The binder, a nanobody, covered a surface of an acyl-CoA thioesterase from Eubacteriales that is built mainly from β-strands and the loops beside them. Hydrophobic and aromatic side chains lie there among charged ones. All structures were predicted, and every effect on binding was judged from those models rather than measured.

Target sequence: MEVKTQKDSYTVMTELVLSSHVNGSGRLFGGQLMSWMDIAGAICAKRHANCEVVTASAHQLEFFNPALPNDIIIITAEIYNVGRTSMKVHVNVSVEEYGKDRNKTIKTCSAVFVYVAIDKDGIKHQVPKLRLEDGTVLGKSE

Starting binder: EVQLVESGGGLVQAGGSLRLSCVASGITVSDSVLAWYRQPPGNERDWVATIVGEFTDYADSVKGRFTVSRDNAKNTLYLQMNSLEPEDTATYYCWDIMNKIWGQGTLVTVSS

Predicted complex (target, then binder):
């Protein structure tokens, strides 16, 4: 049974917020942000599974630190649990405010996404087990 | 320094209930993605439940019997376990997914 670490699939995406990404109040549109988060999570899941994946669910915790035009968005995705065919991925979003003396990241939101691995015929595919940093191994053999 | 301390484990008869607590320091539970795991004797650690914001998710084996919640004022995560079965016997751990910090665990033994 193949075993992978969180580092094997850890994913960082960086985006620049453009005027086309914001809503009428000048804030990053929630749908755009969710799209970027799903992309980061899917890449993380594909790296773990080494096959096609589909998004099964997404759940978001919002921190009310909106992203504005010219902010840099840092999106990280890290697998934290696996089943037989499923992968739970934590996606975190941070923002750097551009043009101010605040050159540090501010957490915008976190989400939990669930992906399911599928083969070329669309049938659920078993994923590798997950070894955590402390040596704990997660996942099911069946 | 981040620390998680579980408590509330013990011996309980099948069909009974227990409430586990996980007191956090160094983090704010309302801003965290937290989970419960359990490790049955001689077996690997298994996922039990996740809480993120108002969303909760559960392993199929515990749905309808276990409820995860938190008290932000006490900075504490809870696991309410009802209708306990001998198969629920395990050491229960809370886990901070982002900081990758486990608590020390609390033992739950369910006797028939």

Residues are numbered sequentially along each chain, not by an antibody scheme. At the start, the binder's CDR2 lay against target H59, L61, K88 and V112, and its CDR3 against E78, Y80, H90, K107 and E133. Framework residues Y37, R45, W47 and W102 also reached the target. Each step mutated the reference, the best design up to that point, and was compared with it.

## Step 1: D57Y and I97M

D57Y and I97M in the binder were predicted to weaken binding severely. In the reference, D57 in CDR2 formed a salt bridge with target K88, and I97 in CDR3 rested on target Y80 and H90. The variant could not be placed reliably. Tyrosine lacks the charge for that bridge, a plausible cause, although methionine may have contributed.

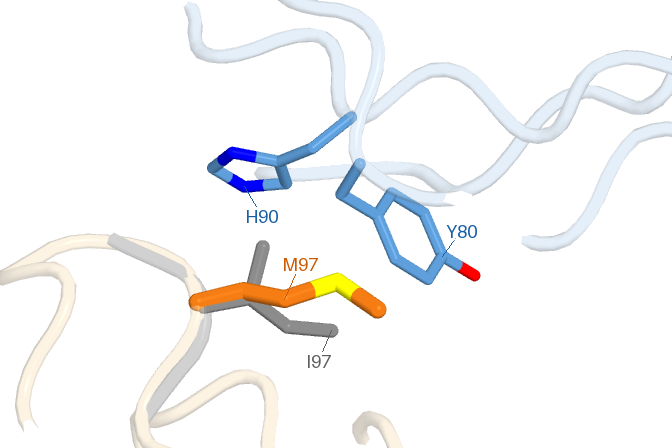
I97M near target Y80 and H90, overlaid on the earlier pose, with the old side chain gray, the new one orange and target residues blue. Each close-up shows one of several predicted models, with close polar atoms joined by dashes; only those that persist from model to model count as bonds in the text.

## Step 2: T50W and M98Y

For T50W with M98Y, the computed consequence for complex formation was a large loss. Binder T50 in CDR2 had only grazed target Y80, while M98 in CDR3 lay against target H90 and K107. No trustworthy complex emerged. Two bulky rings may have crowded the interface, particularly tryptophan in the space of a small threonine.

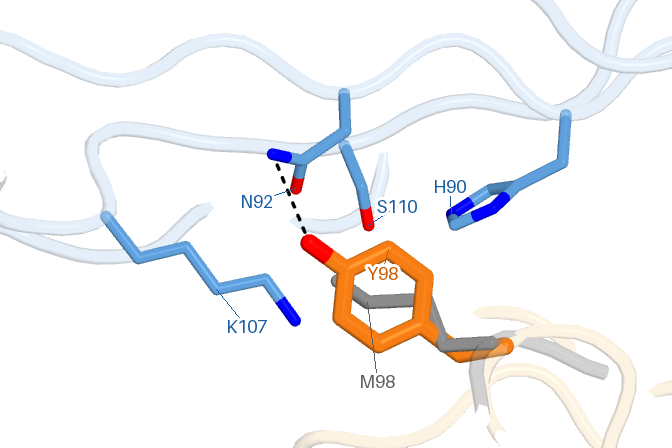
M98Y with target H90, N92, K107 and S110.

## Step 3: S32H and I97V

The variant with S32H and I97V gave a predicted gain in affinity and became the reference. In CDR1, histidine brushed target L61 as lightly as serine had. Valine, one carbon smaller than isoleucine, kept the contacts with target Y80 and H90. Elsewhere, binder Y37 gained packing against target N81, and binder V52 against Q60. The binder may have settled more snugly, but neither mutation could be credited separately.

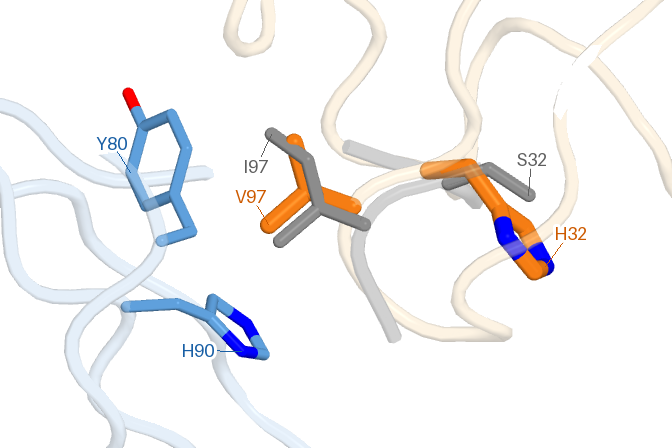
I97V and S32H, with target Y80 and H90.

## Step 4: D31E and D57Q

The binder bearing D31E and D57Q fell far short of the reference in predicted binding, and its position on the target was uncertain. D31 in CDR1 had made only glancing contact with target L61. Glutamine at binder position 57 can hydrogen-bond but cannot balance the charge of target K88. Together with step 1, this suggested that the salt bridge mattered, although both steps carried a second mutation.

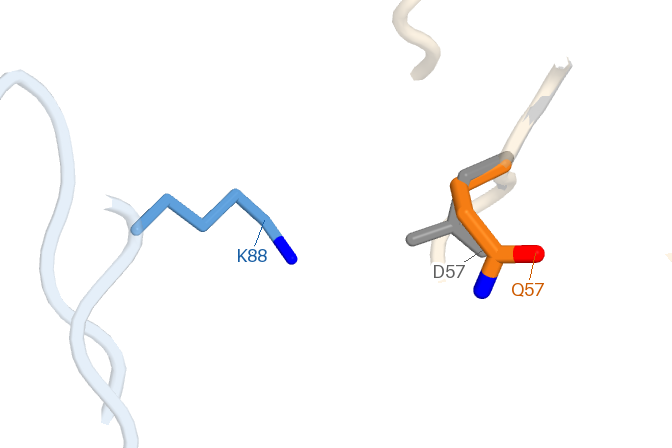
D57Q beside target K88, overlaid on the earlier pose.

## Step 5: D31S and F55Y

With D31S and F55Y introduced, binding was expected to stay about the same. Binder S31 lay against target F63, whereas aspartate had skimmed L61. In CDR2, tyrosine kept the aromatic ring and its contact with target H59. Both positions appeared tolerant of these mutations, but neither was carried forward.

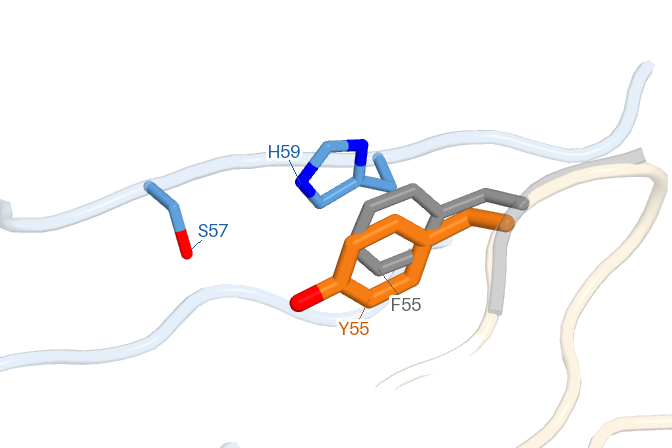
F55Y with target S57 and H59.

## Step 6: G53S and F55T

Judged from the models, the G53S and F55T variant might well bind as tightly as the reference, which was retained. In CDR2, serine packed against target L61, which glycine had hardly reached. Threonine still met target H59, and binder V52 now did too. Either the ring at position 55 was dispensable or the added contacts made up for it.

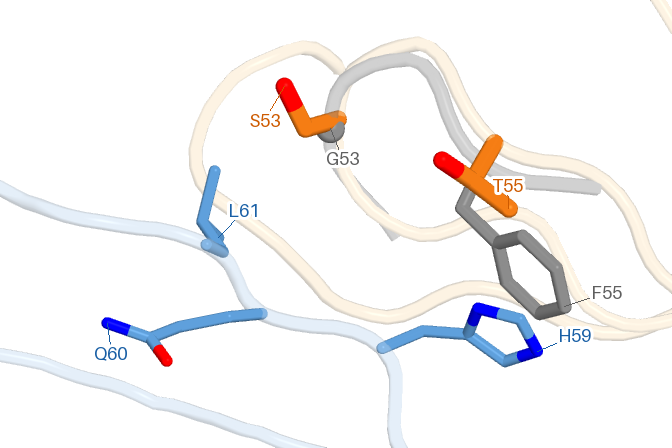
F55T and G53S with target H59, Q60 and L61.

## Step 7: T50L and M98S

T50L and M98S in the binder sharply weakened predicted binding and left no dependable pose. In this reference, binder T50 hydrogen-bonded to target Y80, which a leucine side chain cannot do. Serine also offered less surface than M98 had presented to target H90. Either loss could have been responsible.

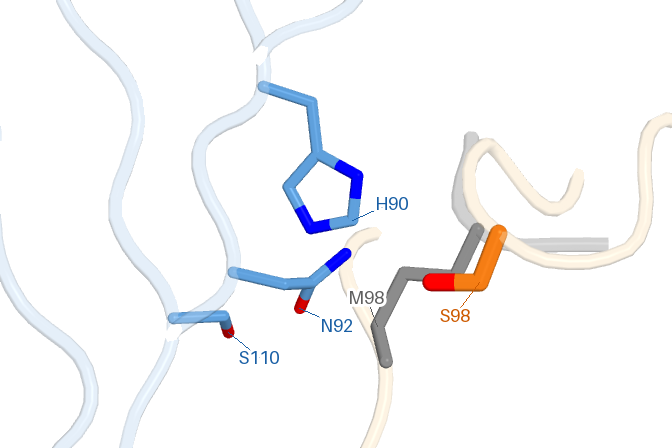
M98S with target H90, N92 and S110.

## Step 8: M98W and K100Y

The modelled effect of M98W and K100Y on complex formation was a large loss, and the binder adopted a different pose. W98 left target H90 for R27, F63, N65 and P66, making a backbone hydrogen bond to R27. Binder K100 in CDR3 had formed salt bridges with target E78 and E133, whereas tyrosine merely grazed F64. The new contacts evidently did not replace the original arrangement.

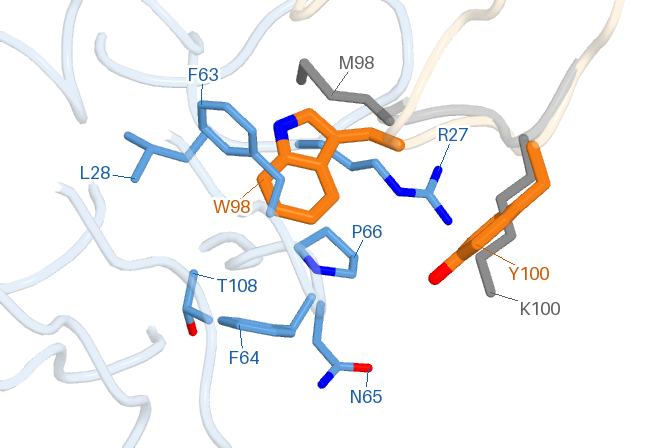
M98W and K100Y with target R27, F63, F64, N65 and P66, the old binder overlaid on the new pose.

## Step 9: T50I and V52P

T50I with V52P led to a steep drop in predicted affinity, with no convincing placement. Isoleucine branches like threonine but lacks the hydroxyl for bonding to target Y80. Binder V52 had nestled against target Q60, L61 and V112, and proline, which restricts the backbone, may have distorted that part of CDR2.

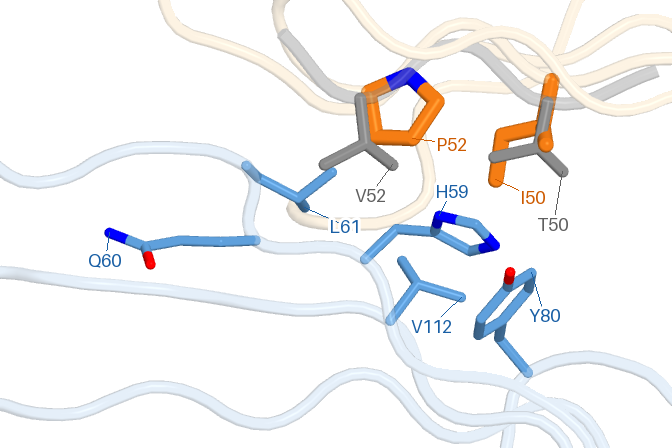
V52P and T50I with target Q60, L61, Y80 and V112.

## Step 10: V33N and V52T

The binder bearing V33N and V52T greatly underperformed the reference in the predictions, and its pose was unresolved. Both valines, V33 in CDR1 and V52 in CDR2, had contacted target V112, with V52 also reaching Q60 and L61. The replacements were similar in size but polar, which suggested that this patch preferred hydrophobic partners.

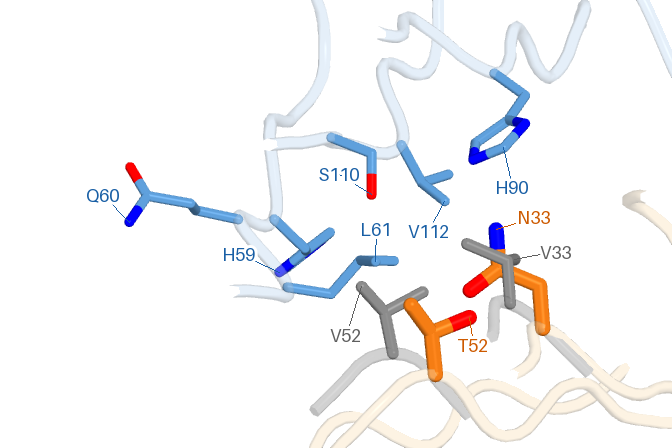
V52T and V33N with target Q60, L61, H90 and V112.

## Step 11: G53N and K100Y

Once G53N and K100Y were introduced, binding was expected to weaken greatly, and no reliable complex was found. As in step 8, tyrosine removed the positive charge that paired with target E78 and E133. Asparagine also added bulk where binder G53 had just skimmed target L61, so the cause remained ambiguous.

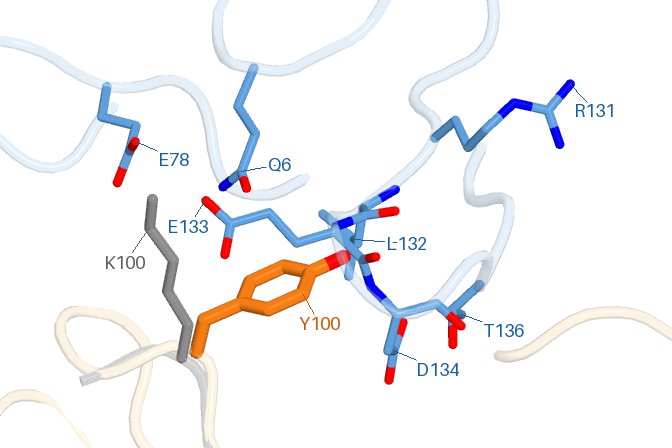
K100Y among target Q6, E78, E133 and D134, overlaid on the earlier pose.

## Step 12: S30A and G53L

The S30A and G53L variant was modelled as likely to bind far less tightly than the reference. In CDR1, alanine lost the faint contact of S30 with target L61. Leucine packed against L61, but neighbouring binder V52 lost its contact with target Q60. A large side chain at position 53 may have pushed CDR2 out of place.

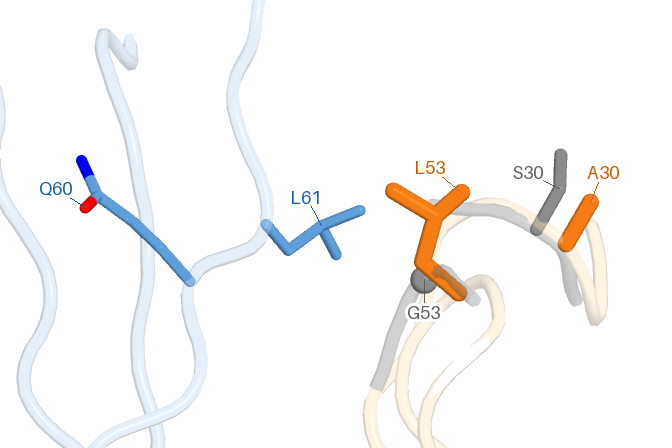
G53L and S30A with target Q60 and L61.

## Step 13: G53R and K100R

G53R and K100R in the binder weakened computed binding by a wide margin. R53 lay against target L61, and binder V52 again lost Q60, echoing step 12. R100 packed against target E78 and kept that salt bridge, but lost the one to E133. Conserving the charge thus did not conserve both of lysine's pairings in this variant.

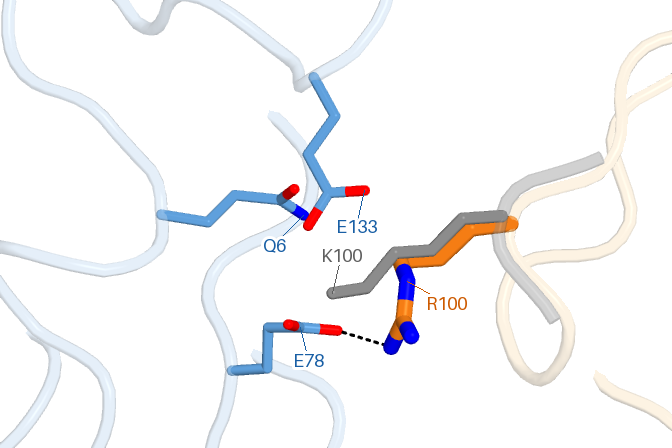
K100R with target Q6, E78 and E133.

## Step 14: S30R and M98N

The predicted consequence of S30R and M98N for complex formation was a gain, and both were carried forward. R30 touched target L61 as lightly as serine had. N98 kept the contact with target H90 and added a hydrogen bond to S110, while binder K100 gained packing against target E78. A compact amide plausibly suited these polar neighbours, although a contribution from arginine could not be excluded.

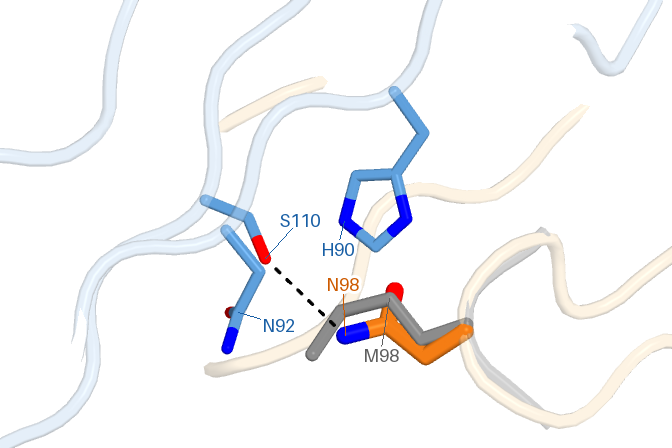
M98N with target H90, N92 and S110.

## Step 15: R30V and F55V

The variant with R30V and F55V showed a loss of predicted affinity. Binder position 30 still only brushed target L61, and V55 still met target H59, so the contacts did not explain the result. Valine offers less surface than a ring, but the similarly small threonine had been tolerated alongside G53S.

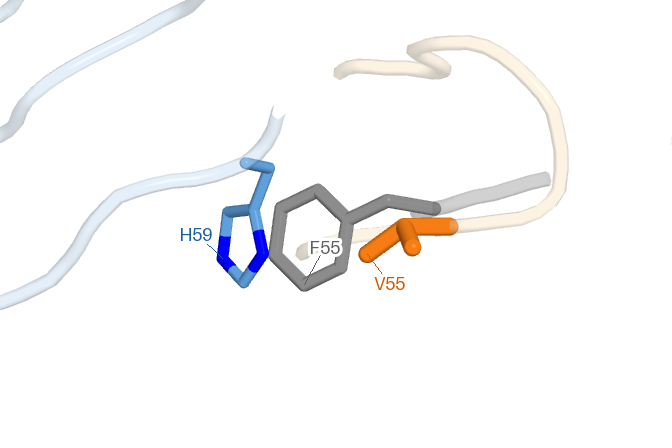
F55V beside target H59.

## Step 16: V52L and F55Y

The binder bearing V52L and F55Y outperformed the reference in predicted binding and replaced it. L52 kept target Q60 and L61 and reached S110 and A111, while giving up V112. Y55 now covered V112 as well as target H59. F55Y had brought no gain alongside D31S in step 5, so the benefit probably came from the longer leucine or from the two side chains fitting together.

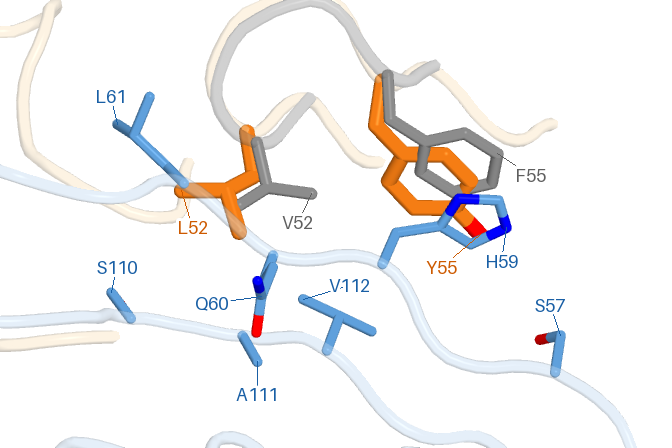
V52L and F55Y with target H59, Q60, L61, S110, A111 and V112.

## Step 17: T50E and N98Y

With T50E and N98Y introduced, binding was expected to weaken, and the reference stood. E50 kept the hydrogen bond to target Y80, packed against Y80 and K88, and formed a salt bridge with K88. Y98 still lay against target H90. However, binder Y37 lost its hydrogen bond to the Y80 backbone, and both Y37 and W47 lost contact with target N81. The local gains seemed to come at the framework's expense.

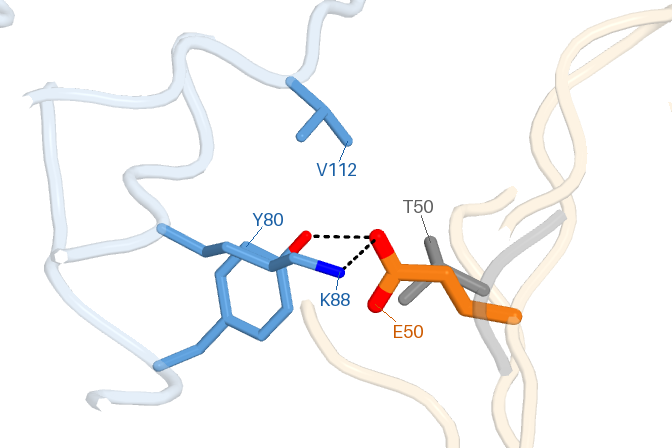
T50E with target Y80, K88 and V112.

## The final design

The best design came from step 16 and carried S30R, S32H, V52L, F55Y, I97V and M98N. Its interface was modelled with confidence, and its predicted binding was far better than the starting binder's.

Final binder: EVQLVESGGGLVQAGGSLRLSCVASGITVRDHVLAWYRQPPGNERDWVATILGEYTDYADSVKGRFTVSRDNAKNTLYLQMNSLEPEDTATYYCWDVNNKIWGQGTLVTVSS

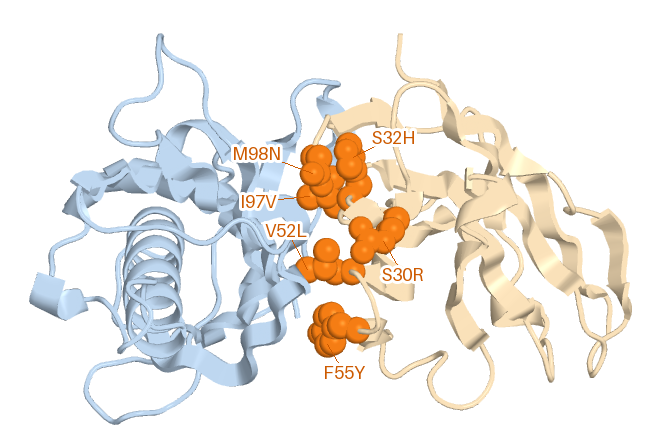
The whole final complex, with the target pale blue, the binder pale orange and side chains that differ from the start as orange spheres.

Because mutations came in pairs, preferences at single positions were inferred. The predictions favored hydrophobic binder residues over the target's strands: V33 against H90 and V112, L52 against Q60, L61, S110 and A111, and V97 against Y80 and H90. Y55 covered target H59 and V112. Asparagine suited binder position 98 beside target H90, although its hydrogen bond to S110 did not persist in the final model.

They also favored keeping the binder's acidic D57 opposite target K88, its basic K100 between E78 and E133, and the small, polar T50 bonded to Y80. The framework supplied much of the remaining interface, with binder Y37 and W47 at target Y80, N81 and K88, and W102 at L132 and D134. Binder E44 and D46 formed salt bridges with target K129 and K140.

The models disfavored variants that neutralized binder D57, replaced T50 or K100, made positions 33 and 52 polar, put proline at 52, enlarged 53 beyond serine or placed a large aromatic at 98.